# Mutating a minibinder against a Methanocella chemotaxis protein

The target is a methyl-accepting chemotaxis protein from Methanocella.

Target sequence: MPAALTQESRSVIDGTTPKGVMRDLKAAIRHYGRDASRPITPEERRRLELRLHKMLVWVGVLTPFEFELGGRVVPLHDMVWDLLAKDCLTDEEKEYVRKLINKLQKHENFDEEVLHNSQLTVAEADVIFREASGLLRAILSLKSLVGRKDTCALKTRTSQRRLEEAKYWLGFLKQIT

Starting binder sequence: MTKEEKRRAKRFLRAMRKFRHQLEDTLYRVSKYSPENKPLSRRLLRIISDLQMDIFDYIEDNQ

Computed backbone of the complex, before any changes:
Amino acid sequence: MPAALTQESRSVIDGTTPKGVMRDLKAAIRHYGRDASRPITPEERRRLELRLHKMLVWVGVLTPFEFELGGRVVPLHDMVWDLLAKDCLTDEEKEYVRKLINKLQKHENFDEEVLHNSQLTVAEADVIFREASGLLRAILSLKSLVGRKDTCALKTRTSQRRLEEAKYWLGFLKQIT
Amino acid sequence: MTKEEKRRAKRFLRAMRKFRHQLEDTLYRVSKYSPENKPLSRRLLRIISDLQMDIFDYIEDNQ
């Protein structure tokens, strides 16, 4: 059995937080982890649906590192960031992005339908929520690319600066590893 | 939370969003130039993403 989702790196809440708040947070975390097979309540369903659509959730959620499209597992995170890193997109590349958005949107719509309509355990709802939110993050990033205001000269200078930053961080990481 | 505390928390989360975007772009570029560091880059991205989600959850639980 893969242990890809370990809990040993769980954050420790510092001692400046009131004990009552810390106990409630820890109990909620343990509850979800211990009772993953129980059906979600209507209140839990409502909260998950609301979280999907709040702007702040998009900020915290990662585009999936891998995702299945058309029967193949693709490196979705890298694909999105490869596109974001380009200075300009050709019309052909923009059309590719629009098709990718449509495919991801179909998957995200299905996930939202499942979240809204299906009988789900806590574990199943968590899986669906994480997939849907990750897809929404990817879709939002890709939609920003299809938007107008192609400023190739400005993006070239920004890309050059980001390359220099990446070289710096690579050197730093090699020193501490 | 008081109204002012909620406003400060949202400003902090917005600043974290800008920081996270820059860090994500940097770590993506590190992954391209040094594929052997890709697992470390992904781990760092998960850590900051989890932190932002914890902050968001704290704000939502204290409205």

All structures and outcomes here are computed predictions, untested by experiment.

## The target's V59–L62 loop and its surroundings

Step 1. Binder R20 hydrogen-bonds to the backbone of target V59 and V61, touches L62 and lies near R137; binder N37 has no lasting contact. Which direction does binding move with R20Q+N37F?

Prediction: Binding is expected to move upward, and this variant becomes the current lead. Q20 hydrogen-bonds to the backbone of target G60 and V61, while F37 finds no regular partner. Glutamine plausibly holds the loop without repelling target R137, though neither mutation is tested alone.

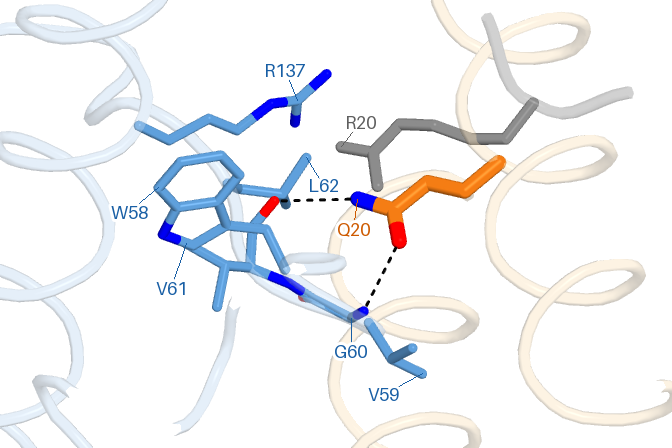
R20Q, with the old side chain gray, the new one orange, and target residues including V59, G60, V61 and R137 blue. Dashes in these pictures mark polar contacts in a single prediction; only those that persist from model to model count as bonds in the text.

Step 2. Binder L13 touches target V59, and binder R17 touches target V57. Binder R42 rests on target F65 and pairs with E66. Does L13F+R17N+R42W favour or disfavour binding?

Prediction: It does neither, as modelled, so the lead stays. F13 still meets target V59, N17 grazes target W58, and W42 lies against target R23 and F65. New packing may offset the lost salt bridge.

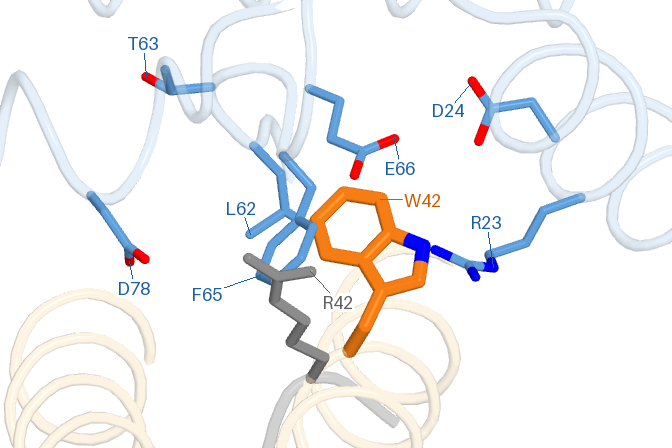
R42W beside target R23, F65 and E66.

Step 3. Binder E24 touches target L62 and W81, hydrogen-bonds to H77 and pairs with R137. Binder Y28 rests on target W81 and bonds to D82; binder Q52 bonds to target G60's backbone. Is the E24L+Y28Q+Q52R variant a worse binder than the current lead, or not?

Prediction: It is predicted to bind far worse and is dropped. No reliable bound arrangement emerges, so new contacts cannot explain the result. Disturbing three hydrogen-bonding positions together may be too much.

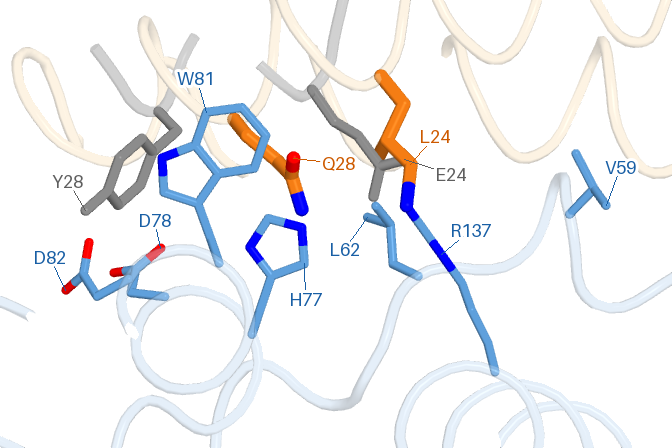
Y28Q and E24L with target H77, W81, D82 and R137.

Step 4. Binder E24 bonds to target H77 and R137, while binder S49 bonds to target G60's backbone and touches L62. Would E24Y+S49T count as affinity-maturing?

Prediction: No, computed affinity erodes sharply, and the lead stands. Y24 touches target L62 and H77 without glutamate's polar bonds. T49 keeps the bond to target G60, but binder Q52 loses its own. Extra bulk at either position may be responsible.

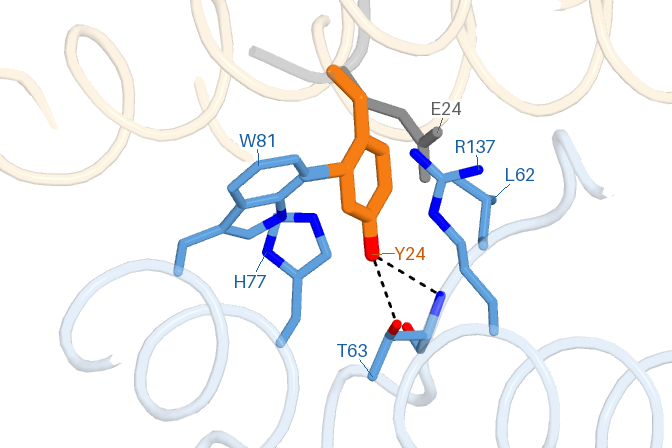
E24Y near target L62, H77 and W81, with the old binder overlaid on the new pose.

## Around target R130 and R162

Step 5. Binder K10 has no stable contact, while binder R46 and D50 form salt bridges with target D24 and R130, respectively. What does K10L+R46T+D50N mean for target engagement?

Prediction: Stronger engagement is expected, and all three mutations join the lead. L10 settles against target W58, T46 skims target L62 and F65, and N50 hydrogen-bonds to target R130. Covering tryptophan with leucine may outweigh two salt bridges, but the credit cannot be divided.

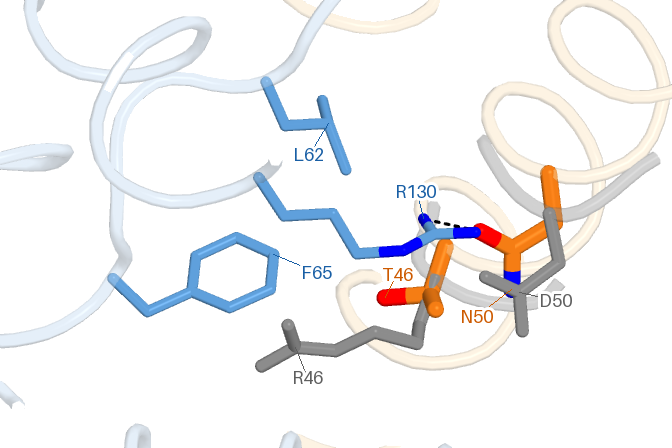
R46T and D50N with target L62, F65 and R130, the old binder overlaid on the new pose.

Step 6. Binder M53, in helix 2, lies against target M55 and V61. Is M53D any cause for concern?

Prediction: No, it seems to leave modelled binding alone, and the lead is unchanged. D53 touches only target M55, and binder N50 loses its bond to target R130. The lost contacts probably contribute little.

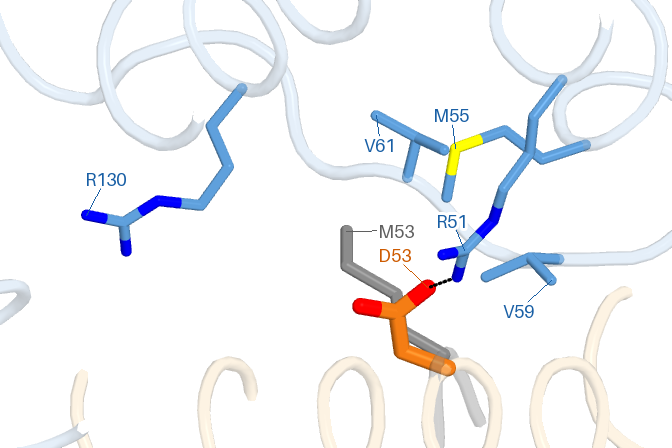
M53D among target M55, V61 and R130.

Step 7. Binder D25, in helix 1, touches target W81 and forms a salt bridge with R162. Which way does binding move with D25K?

Prediction: Predicted binding moves upward, and K25 is carried forward. It touches only target W81, and some contacts elsewhere disappear, including binder L23 with target W169. Lysine's longer carbon chain may suit the ring, but the contacts do not readily explain the gain.

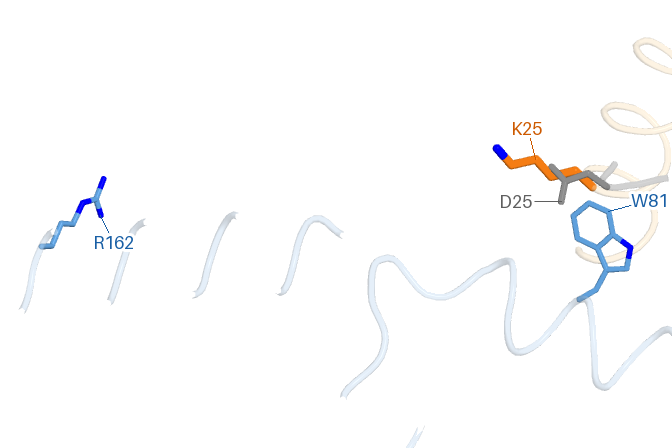
D25K beside target W81 and R162.

## The patches around target W58 and W81

Step 8. Binder Q52 touches target V59 and bonds to G60; binder M53 meets target M55 and V61. Binder F56 nestles among target R51, K54, M55, W58 and V59. Does Q52I+M53L+F56V favour or disfavour binding?

Prediction: It is expected to disfavour binding and is not kept. The binder shifts, leaving I52 and L53 against the target's loop while V56 only brushes target R51 and L56. Isoleucine cannot make glutamine's hydrogen bond, and valine is probably too small to replace the ring.

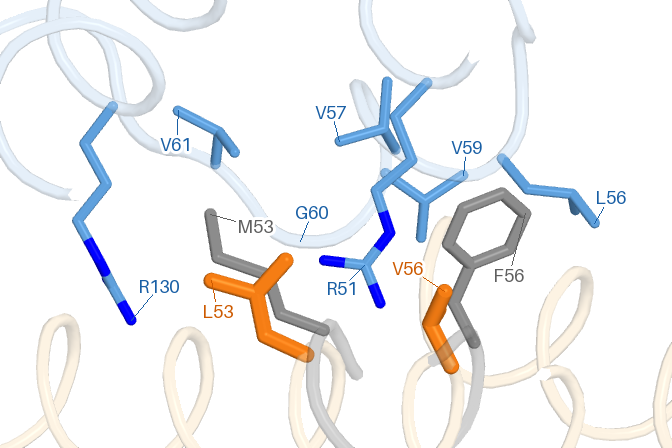
F56V and M53L with target R51, L56, G60 and V61.

Step 9. Binder L10 rests on target W58. Binder E24 touches target L62 and, in the current lead, hydrogen-bonds to H77 and W81. Does L10F+E24D give a worse binder than that lead, or not?

Prediction: It is computed to bind about the same, so the lead remains. F10 stays on target W58, and D24 keeps both hydrogen bonds while losing target L62. Each mutation apparently preserves the chemistry that matters.

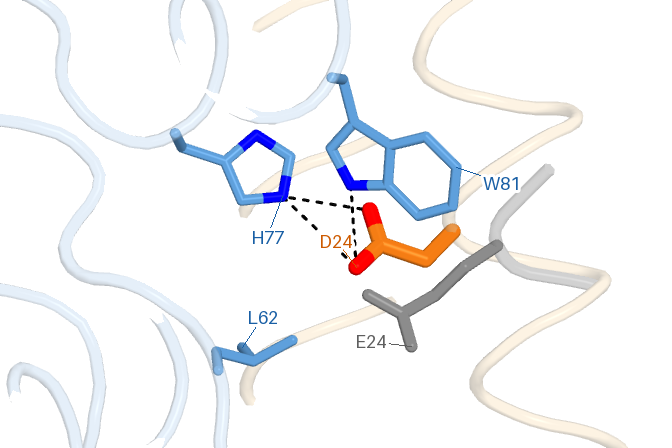
E24D with target L62, H77 and W81.

Step 10. Binder Y28 lies against target W81, D82 and A85, hydrogen-bonding to D82; binder L45 meets target L62. Would Y28W+L45G be considered affinity-maturing?

Prediction: No, predicted affinity falls steeply, and both are discarded. In a shifted pose, W28 keeps the bond to target D82 and also reaches D78 and R162, but G45 scarcely meets target L62. Glycine removes packing and tends to destabilise helices; the larger ring may also displace the binder.

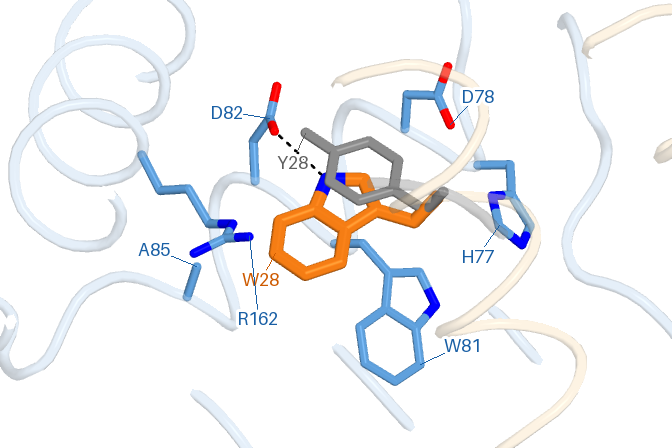
Y28W near target D78, W81, D82 and R162, with the old binder overlaid on the new pose.

Step 11. Binder R17 hydrogen-bonds to target V57's backbone and touches V59 and G60; binder Q20 bonds to target G60's backbone. What is the consequence of R17A+Q20N for engagement?

Prediction: Much weaker engagement is expected, and the lead holds. The binder moves, A17 only grazes target L173, and N20 has no lasting partner. The shorter side chains probably cannot reach the loop. Step 2 tolerates replacing R17, which points tentatively to position 20.

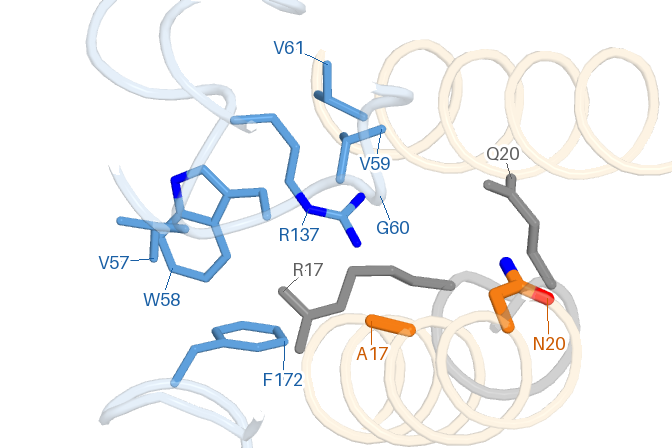
R17A and Q20N with target V57, V59, G60 and V61.

Step 12. Binder Y28 bonds to target D82, binder F56 spans the target patch from R51 to V59, and binder D61 pairs with target R47 and R51. Does Y28F+F56Y+D61E favour or disfavour binding?

Prediction: It is predicted to do neither and is not adopted. F28 touches target D78, W81 and D82, Y56 retains target M55, W58 and V59, and E61 has no regular contact. Aromatic packing seems to matter more than the lost hydroxyl and salt bridges.

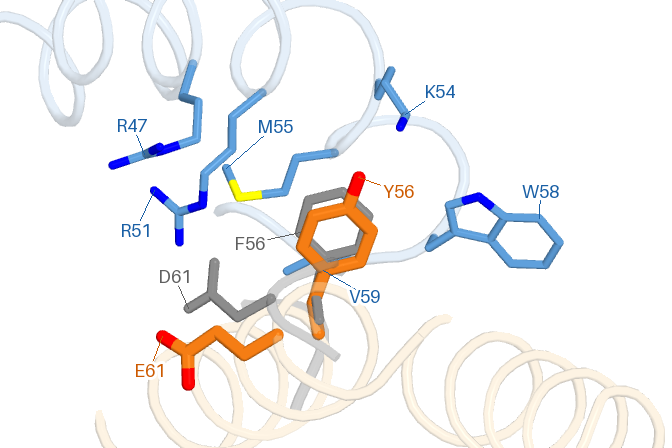
F56Y and D61E with target R47, R51, M55 and W58.

Step 13. Binder L10 covers target W58, while binder Y28 contacts target W81, D82 and A85. Is the binder worse than the current lead after L10K+Y28A, or not?

Prediction: Its modelled binding is far worse, so the lead stays. The pose changes, K10 leaves target W58, and A28 touches only target W81. Thinning the packing on both tryptophans likely loosens helix 1 at two distant points.

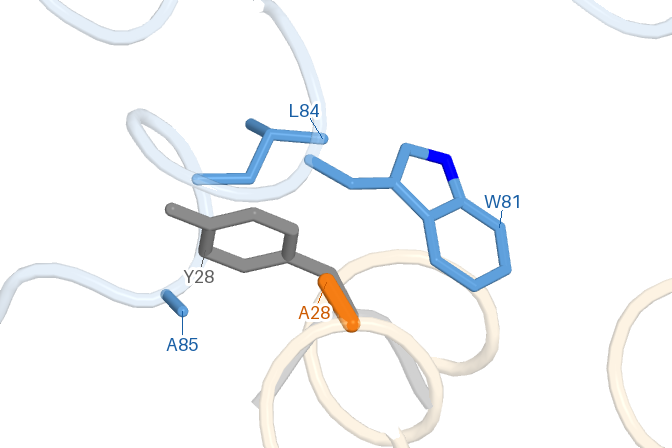
Y28A beside target W81, L84 and A85, with the old binder overlaid on the new pose.

## Target G60, L62 and the H77–A85 helix

Step 14. Binder L45 and S49 touch target L62, with S49 also bonding to target G60's backbone. Binder D57 pairs with target R51. Would L45M+S49N+D57Y mature affinity?

Prediction: No, it erodes computed affinity and is set aside. M45 reaches target L62, F65 and H77, and Y57 meets target R51 and F129, but N49 retains only target L62. The added packing may not repay the lost backbone bond and salt bridge.

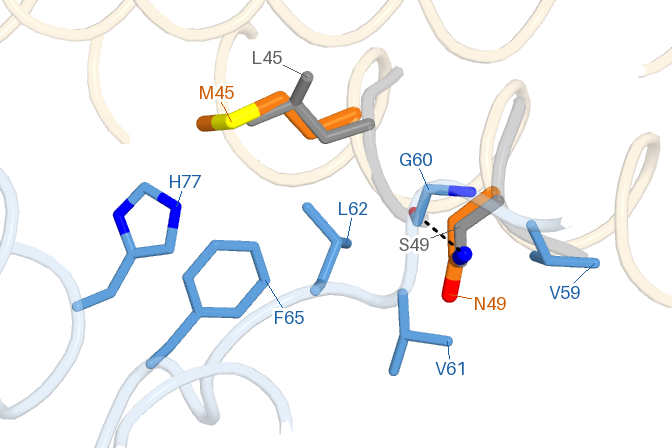
S49N and L45M with target G60, L62, F65 and H77.

Step 15. Binder K25 and Y28 both lean on target W81, and Y28 bonds to target D82. How does K25E+Y28F affect engagement?

Prediction: Little change is expected, and the lead is retained. Both new residues stay on target W81, though F28 cannot make the hydrogen bond. Tolerance of this charge reversal suggests that length matters more than charge at position 25.

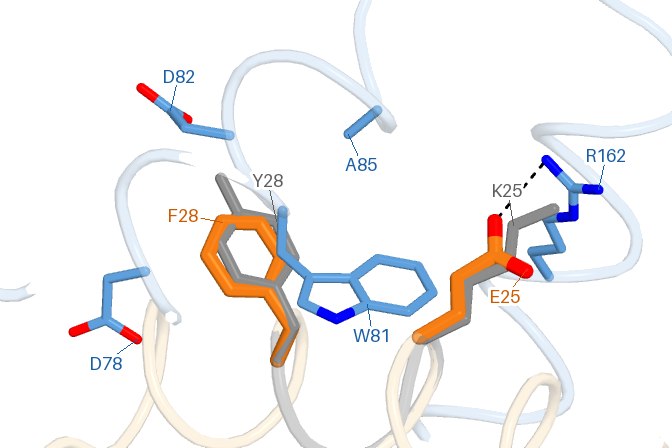
Y28F and K25E near target W81, D82 and R162, with the old binder overlaid on the new pose.

Step 16. Binder Q20 hydrogen-bonds to target G60's backbone, and binder Y28 sits against target W81, D82 and A85. Is Q20F+Y28I any cause for concern?

Prediction: Yes, binding is predicted to worsen greatly, and neither is kept. The binder repositions, with F20 lacking a stable contact and I28 touching target H77 and W81. Losing the loop hydrogen bond, the flat ring at position 28, or both could account for this.

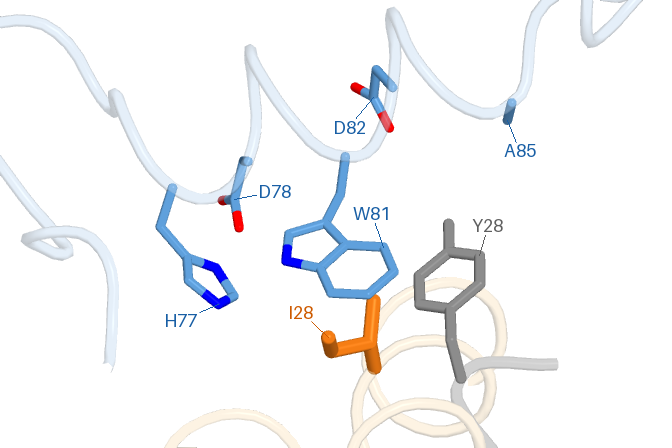
Y28I among target H77, W81, D82 and A85.

Step 17. Binder Q52 touches target V59 and hydrogen-bonds to G60's backbone. Which direction does binding move with Q52K?

Prediction: Computed binding moves far downward, and Q52 stays. K52 bonds to the backbone of target V59 and G60, yet binder S49 loses its bond to target G60, and binder E24 its bond to target W81. Lysine, charged and able only to donate hydrogen bonds, may upset a network that a neutral amide fits.

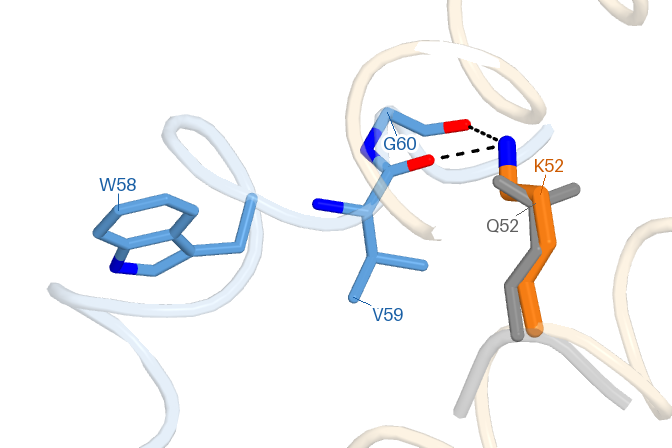
Q52K beside target W58, V59 and G60.

## The whole interface

The best design is the lead from step 7, carrying K10L+R20Q+D25K+N37F+R46T+D50N. It is predicted to bind far better than the start.

Final sequence: MTKEEKRRALRFLRAMRKFQHQLEKTLYRVSKYSPEFKPLSRRLLTIISNLQMDIFDYIEDNQ

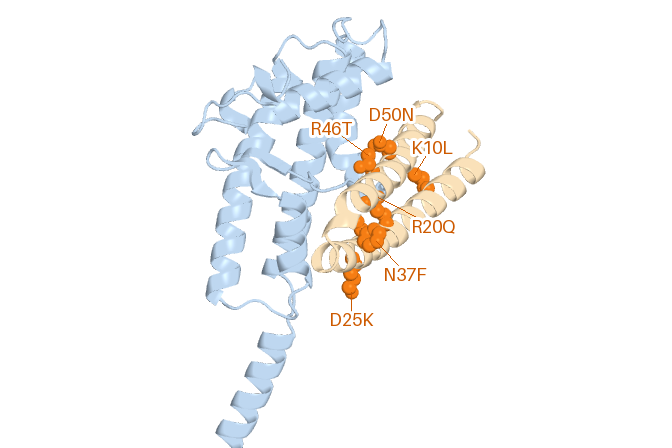
The final complex, with the target pale blue, the binder pale orange, and side chains that differ from the start as orange spheres.

The predictions favour neutral hydrogen-bonding side chains around the backbone of target G60, supplied by binder Q20, S49 and Q52, although only position 52 is tested alone. Binder R17 and L45 flank them on the same target loop.

Around target W81, the preference is for an acid at binder position 24, tyrosine or phenylalanine at 28, and something longer than aspartate at 25. Around target W58, it is for leucine or phenylalanine at binder position 10 and an aromatic ring at 56. Position 53 and the salt bridges from 42 and 61 appear more forgiving.

Most mutations come in groups, so individual blame is uncertain. Still, the predictions favour avoiding positive charge at binder position 52, larger residues at 49, shorter or aromatic replacements for Q20, loss of the acid at 24, glycine at 45, and aliphatic substitutes for the rings at 28 and 56.